Researcher: How does a small helical binder grip a surface that mixes nonpolar side chains, charges and exposed backbone, spread over a helix, a strand and loops? That is the problem on this bacterial acyl-CoA thioesterase.

The target sequence is MTQGDVALDGPVIRTAHIVLPSHANAMGTVFGGVVMGWMDICAAIAAQRYAGTEAVTASVDDLHFLRPLKVGDTVSLEACVTAVGRTSMEVRVEVNRVPIDRNLPVERTTEAYFTFVAMGPDHRPTKVEPLSRKDKEGATPAEERRARRLERRKKR

The starting binder is SEEEELLEFLKSVVPSFKKFAKENGLEVNEDLLKEIGEVKNREELEKFQKDFSAEVSKVWKRYLKKNR

Predicted starting complex, target first:
């Protein structure tokens, strides 16, 4: 049974990396497959823990590259299921640069929404259950995020 | 400005994406990616980001399929 129109909070998954020389391209910018791979893995963990199954990436939406990452940066990713459909999950992923100097602010460098499809043992899409709300705080933020997402889609 | 910094950053991101795709034998929409060089205002930047996000999504899905 699906609740295709309800966005619910899931567990927040966090991963972290340090940008190594092998991650940078000739321009000194970390992109290529590295950041996308980190995002996809973090998001997949969130989707799979929510669904209790393997999940495969179906799409990446609203991908915004905001700031560069450089060799030596500490990178923190956060992923959370923000909506569920019949067999699918939307996962918001945020990538942040965390300065070594604690007096400097954490900066968002990349963000996107990944859509995953839960896969059964027969390698076919399988149903996902809506998240059971544990408290009022979880329900309210999910509704606000859904409203903002819909509003973004309506604006220019 | 903030918009100028973002544009400069995206101009570095696009070649990196093209290199990733080429190294993995994946096709990209070359005409779309060239448009970053012609972006002159906020409206065009926002449009490019949406189109680029869609292109990255297509390429990433193919990458995962090839490298499972």
């Amino acid at each position: 049974m699906t609740q295709g129109d309800v966005a619910l909070d899931g567990p927040v998954i966090r991963t972290a990396h340090i940008v190594l020389p092998s991650h940078a391209n000739a321009m000194g910018t970390v992109f290529g497959g590295v950041v996308m791979g980190w995002m996809d893995i973090c998001a997949a963990i969130a989707a799979q823990r929510y669904a209790g199954t393997e999940a495969v990436t179906a799409s990446v939406d609203d991908l915004h590259f905001l700031r560069p990452l450089k060799v030596g940066d500490t990178v923190s990713l956060e992923a959370c299921v923000t909506a569920v459909g019949r067999t699918s999950m939307e996962v918001r992923v945020e990538v942040n640069r965390v300065p070594i100097d604690r007096n400097l602010p954490v900066e968002r460098t990349t963000e996107a929404y990944f859509t995953f499809v839960a896969m059964g043992p027969d390698h076919r899409p399988t149903k996902v259950e809506p998240l059971s709300r544990k408290d009022k705080e979880g329900a309210t933020p999910a509704e606000e995020r859904r409203a903002r997402r819909l509003e973004r889609r309506k604006k220019r | 400005s903030e918009e100028e910094e973002l544009l400069e950053f995206l101009k570095s991101v696009v070649p990196s994406f093209k290199k990733f795709a080429k190294e993995n034998g994946l096709e990209v929409n070359e005409d779309l990616l060239k448009e970053i060089g012609e972006v002159k205002n906020r409206e065009e930047l926002e449009k490019f980001q949406k189109d680029f996000s869609a292109e990255v999504s297509k390429v990433w899905k193919r990458y995962l399929k090839k490298n499972r």

Modeller: The structures here are computed, and every verdict on binding is a prediction from a modelled interface, with nothing measured. The binder's first helix lies against target loops around Phe31 and Phe65. Its third helix follows the target's stretch from Thr57 to Leu63 and reaches the helix bearing Met36.

Researcher: What does Trp60Phe do in the binder's third helix?

Modeller: It is a far poorer predicted binder. Trp60 rests against the target's Met36, Gly37 and Asp40, whereas the Phe variant cannot be placed with confidence. The smaller ring probably covers too little of that helix.

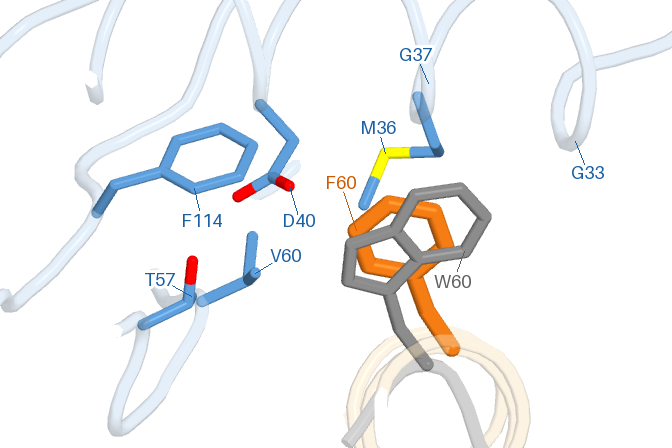
Trp60Phe near target Met36, Gly37 and Asp40, with the old side chain gray, the new one orange and target residues blue. Throughout, dashed lines are the polar contacts of just the one model drawn; the discussion ignores those that don't recur across predictions.

Researcher: And Asn29Asp, in a binder loop?

Modeller: It is predicted to be neutral. Neither residue makes lasting contact with the target, so the parent stays.

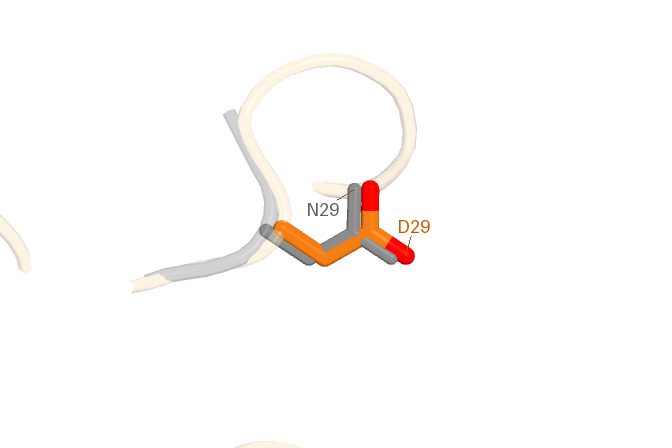
Asn29Asp, with no target residue close enough to draw.

Researcher: What about Val56Ile, in the third helix?

Modeller: The modelled interface improves, and this variant becomes the parent. Val56 touches the target's Met36 and Leu63; Ile keeps both and also reaches Phe65. Its extra carbon seems to fill this nonpolar patch better.

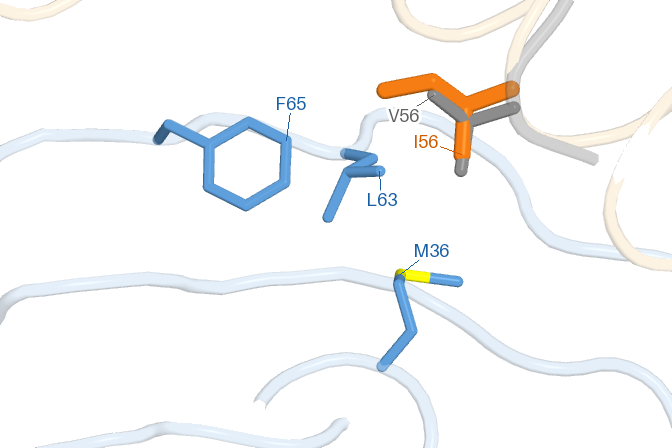
Val56Ile beside target Met36, Leu63 and Phe65.

Researcher: How does Phe20Trp fare in the first helix?

Modeller: It ranks about level with the parent and is not kept. Either ring lies on the target's Gly33, so the larger one finds no new partner, while binder Lys19 loses contact with target Phe31.

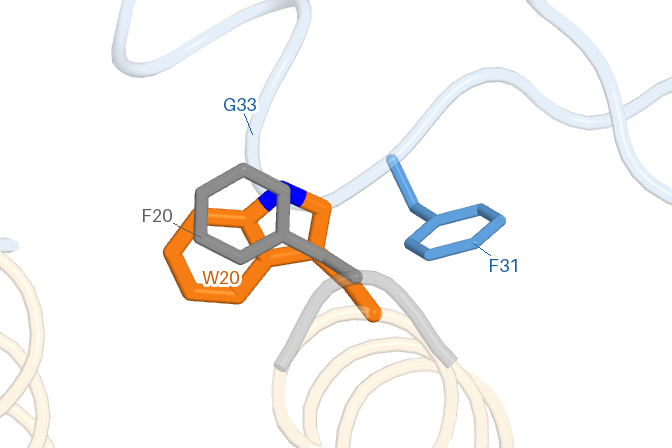
Phe20Trp near target Phe31 and Gly33.

Researcher: What happens with Trp60Lys?

Modeller: It underperforms badly in silico, with no reliable placement on the target. Lysine could in principle pair with target Asp40, but a thin, flexible chain apparently cannot replace the broad indole over Met36 and Gly37.

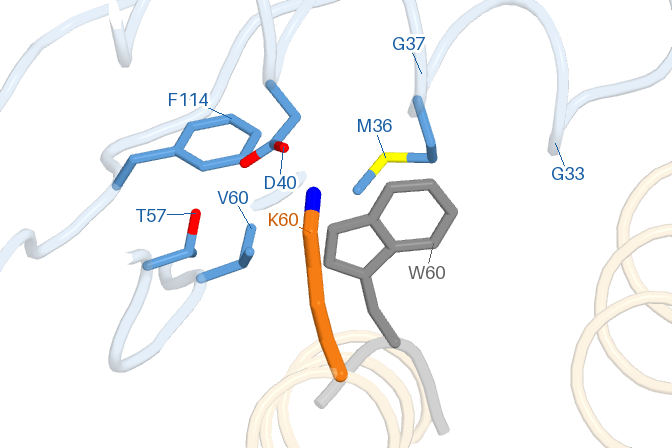
Trp60Lys near target Met36, Gly37 and Asp40.

Researcher: And Ser16Phe/Phe20Asn/Ser53Asn?

Modeller: That variant ranks far lower, and its binding mode is uncertain. In the parent, Ser16 hydrogen-bonds to the backbone of target Gly32, Phe20 covers Gly33, and Ser53, in the third helix, bonds to the backbone of Asp62 and Leu63. Crowding at either serine site or loss of the ring could be responsible.

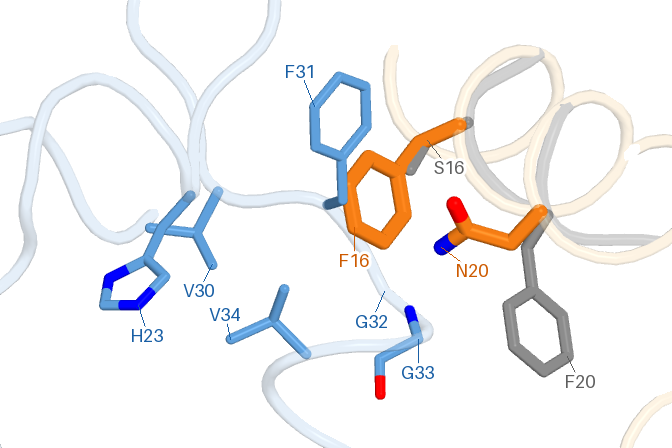
Ser16Phe and Phe20Asn, laid onto the parent's pose, near target Phe31, Gly32 and Gly33.

Researcher: What of Leu10Arg/Gln49Glu/Trp60Tyr?

Modeller: The modelled interface deteriorates sharply. Position 10, in the first helix, only grazes the target before and after. Glu49, in the third, gives up glutamine's contact with target His64, and Tyr60 keeps Met36 and Asp40 but trades Gly37 for Val60. Binder Leu6, Ser16 and Phe52 also lose contacts, and no single change can be blamed.

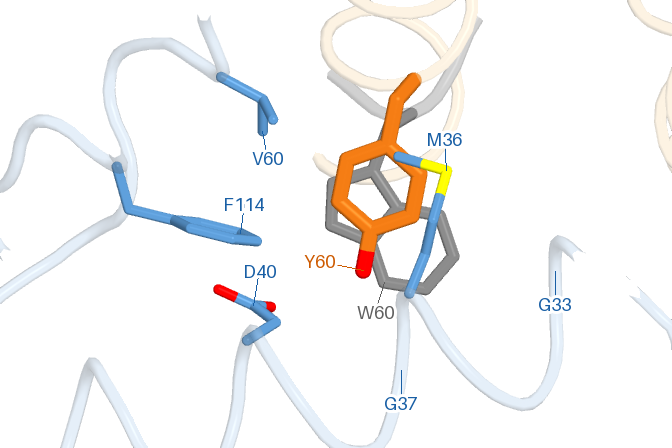
Trp60Tyr among target Met36, Gly37, Asp40 and Val60.

Researcher: How about Lys61Ser, in the third helix?

Modeller: It is predicted to be strongly deleterious. Lys61 leans on Ala58 of the target strand, while serine only brushes Ala58, Ser59 and Val60. Lysine's hydrocarbon stem probably supplies packing that serine is too short to offer.

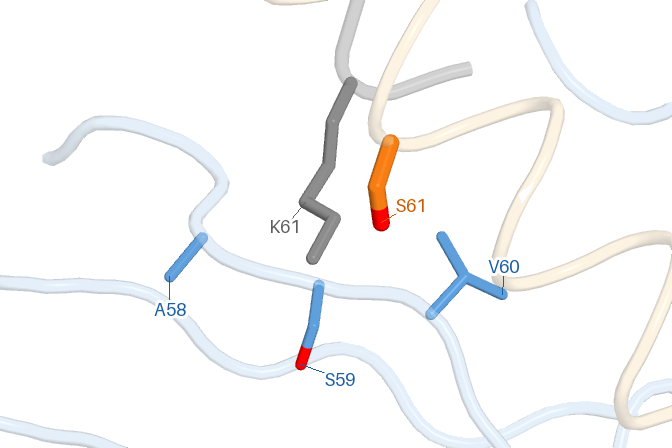
Lys61Ser beside target Ala58, Ser59 and Val60.

Researcher: And Ser12Arg/Phe52Leu/Ser57Asp?

Modeller: This one ranks far below the parent and has no dependable docked structure. Ser12, in the first helix, hardly meets the target, but in the third Phe52 lies against target Phe65 and Ser57 bonds to the backbone of Val60. Losing aromatic packing or putting a charge against the strand might each hurt.

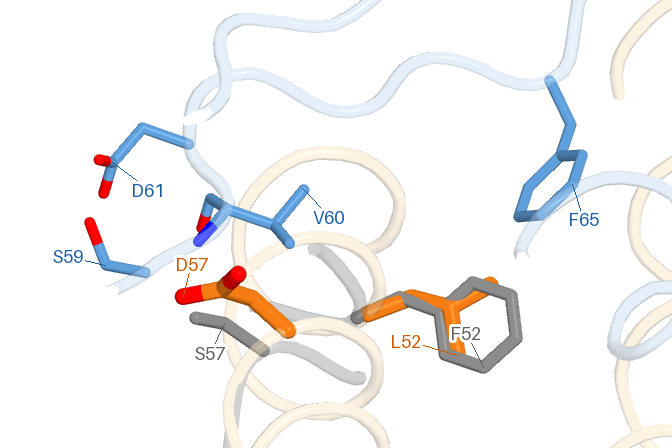
Ser57Asp and Phe52Leu, laid onto the parent's pose, near target Val60, Asp61 and Phe65.

Researcher: What does Phe20Trp/Ala54Asp/Lys58Arg give?

Modeller: It outperforms the parent in silico, and all three changes carry forward. Trp20 still covers target Gly33 and now also touches Gly32 and bonds to its backbone. In the third helix, position 58 stays clear of the target, while Asp54, replacing an alanine with no steady partner, sits near the like charge of target Asp61. Trp20 alone was neutral, so these contacts do not settle where the gain comes from.

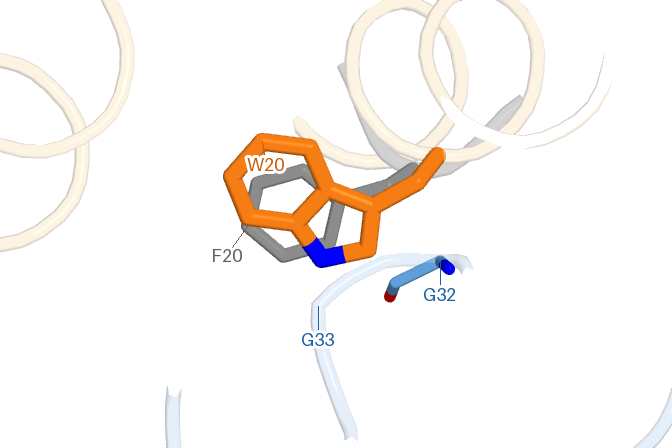
Phe20Trp beside target Gly32 and Gly33.

Researcher: What about Lys61Ile?

Modeller: It is a better predicted binder and becomes the parent. Lysine touches only target Ala58, whereas Ile spans Thr57, Ala58 and Ser59. Taken with the serine result, this suggests the strand rewards nonpolar bulk here and needs no positive charge.

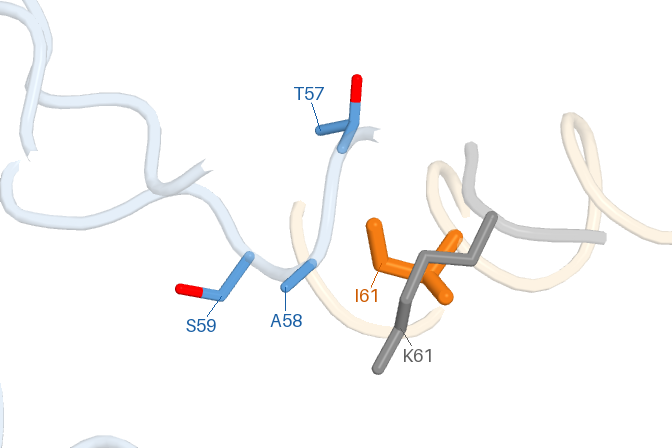
Lys61Ile against target Thr57, Ala58 and Ser59.

Researcher: And Glu23Asp/Gln49Glu/Ser53Gln?

Modeller: The variant ranks much lower. Gln53 still touches target Leu63 but lacks serine's backbone bonds to Asp62 and Leu63. Glu49 leaves target His64, and Asp23 loses a faint contact with Phe31. Binder Leu6 and Val13 also part from the target loop. The missing hydrogen bonds are a plausible cause, though not isolated here.

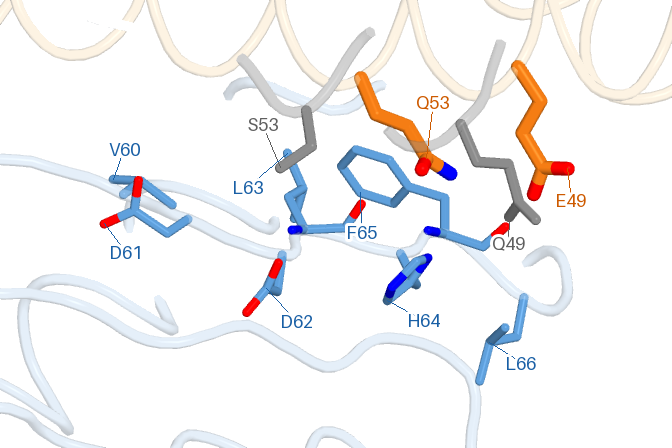
Ser53Gln and Gln49Glu near target Asp62, Leu63, His64 and Phe65.

Researcher: How does Ser12Tyr/Ser16Val/Asp54Gln compare?

Modeller: It underperforms in silico. Tyr12 reaches target Met27 and Val16 settles on Phe31, where the serines only skim the surface. However, in this parent Asp54 forms salt bridges with target Arg148 and Arg152, and Gln loses them. That may outweigh both the added packing and the relief of repulsion from target Asp61.

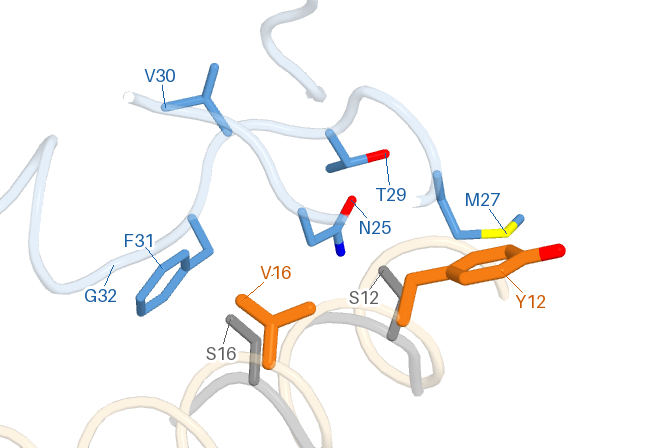
Ser16Val and Ser12Tyr near target Met27, Thr29 and Phe31.

Researcher: What about Ser57Asn?

Modeller: The ranking is essentially unchanged, so the parent stays. Asn preserves the backbone bond to target Val60 and adds contact with Ser59. Either small, neutral polar residue appears to serve.

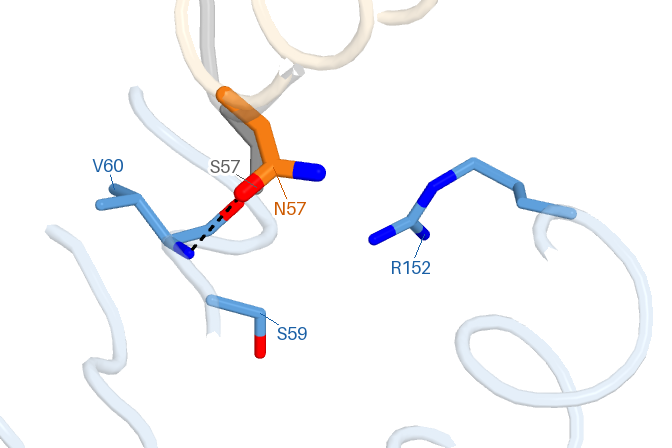
Ser57Asn beside target Ser59 and Val60.

Researcher: And Ser53Ala?

Modeller: The modelled interface deteriorates greatly. Alanine still touches target Leu63 but has no hydroxyl to bond with the backbone of Asp62 and Leu63. Binder Leu6, Val13 and Gln49 also lose their contacts with the target loop, suggesting that this hydroxyl helps seat the whole binder.

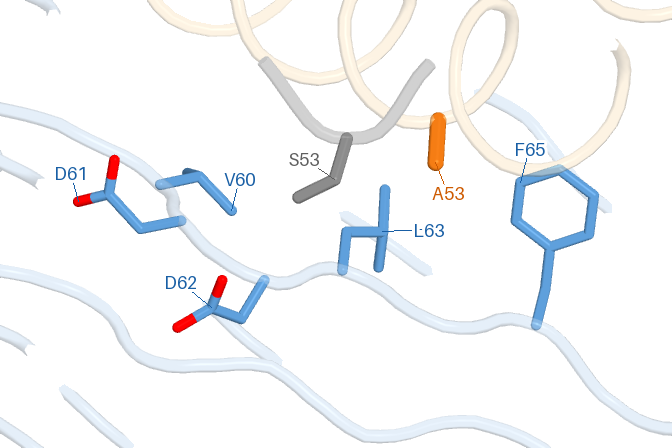
Ser53Ala beside target Asp62 and Leu63.

Researcher: What does Phe9Tyr do in the first helix?

Modeller: It is predicted to be neutral and is not adopted. Both rings lie along the target loop from Phe65 to Pro68. Tyrosine adds a backbone bond to Arg67, which may merely replace bonds to water.

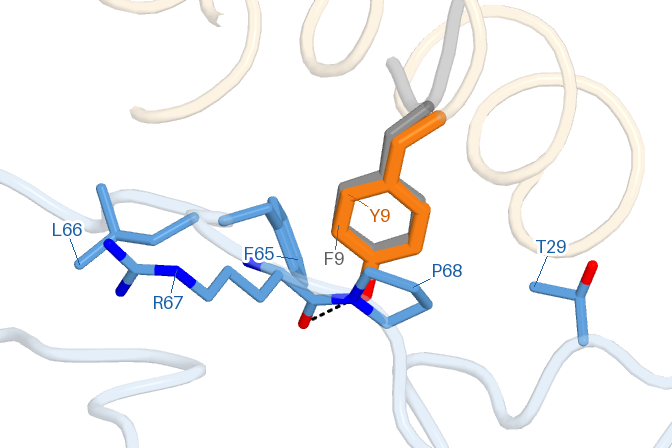
Phe9Tyr along target Phe65, Leu66, Arg67 and Pro68.

Researcher: And Val13Asn/Glu23Leu/Lys50Glu?

Modeller: That is a poorer predicted binder. Val13 packs against target Phe65, which Asn scarcely reaches, and Leu23 has no steady partner. Glu50, in the third helix, removes a like charge near target Arg148 but forms no salt bridge. Binder Ser53 also loses its bond to Asp62. A polar amide beside the phenyl ring may be the cost, though the changes cannot be separated.

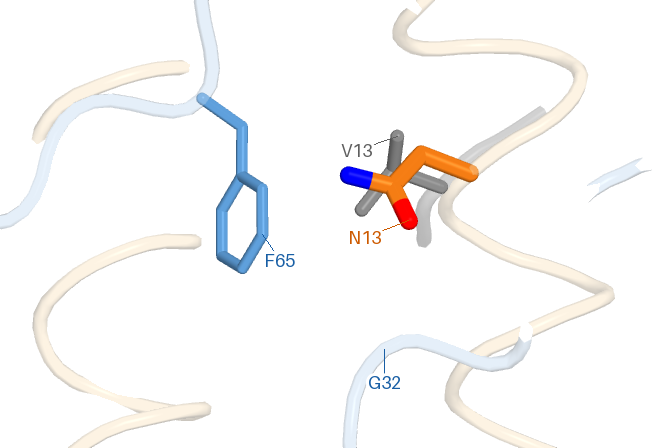
Val13Asn near target Gly32 and Phe65.

Researcher: What happens with Ile56Val?

Modeller: It ranks lower, so Ile stays. Valine touches the same target residues here, Met36, Leu63 and Phe65, but binder Leu6 and Val13 lose contacts and Ser53 loses its bond to Asp62. The smaller side chain may let the binder shift, consistent with the earlier preference for Ile.

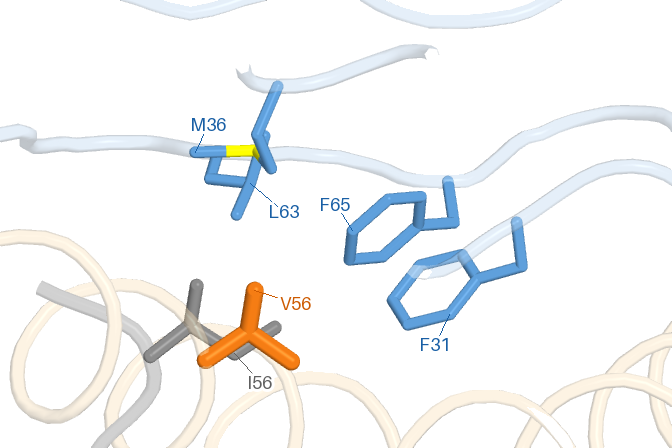
Ile56Val among target Met36, Leu63 and Phe65.

Researcher: Which design comes out best overall?

Modeller: The one carrying Phe20Trp/Ala54Asp/Val56Ile/Lys58Arg/Lys61Ile. It is a far better predicted binder than the start, with a confidently modelled interface.

Its sequence is SEEEELLEFLKSVVPSFKKWAKENGLEVNEDLLKEIGEVKNREELEKFQKDFSDEISRVWIRYLKKNR

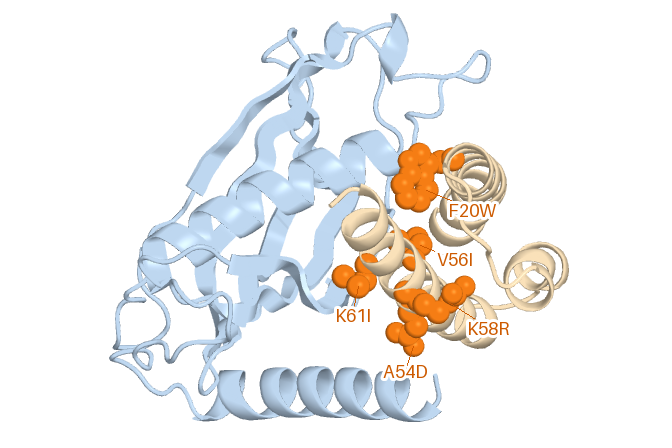
The final complex, with the target pale blue, the binder pale orange and side chains that differ from the start as orange spheres.

Researcher: So what does this target want from a binder?

Modeller: The predictions favor a third helix that combines close nonpolar packing with hydrogen bonds to exposed target backbone. That means Trp60 over the target's Met36 and Gly37, Ile56 against Met36, Leu63 and Phe65, and Ile61 along the strand. Ser53 bonds to the backbone of target Asp62 and Leu63, while binder position 57 can be Ser or Asn for the bond to Val60.

Aromatic rings suit binder positions 9 and 20, with Phe or Tyr at the former and Phe or Trp at the latter. Evidence from combined changes more tentatively favors keeping binder Val13 and Phe52 against target Phe65, Gln49 by His64, and Asp54 near the target's arginines.

The predictions argue against replacing binder Trp60 or Ser53, shrinking positions 56 or 61, and assuming that an extra contact or hydrogen bond must help.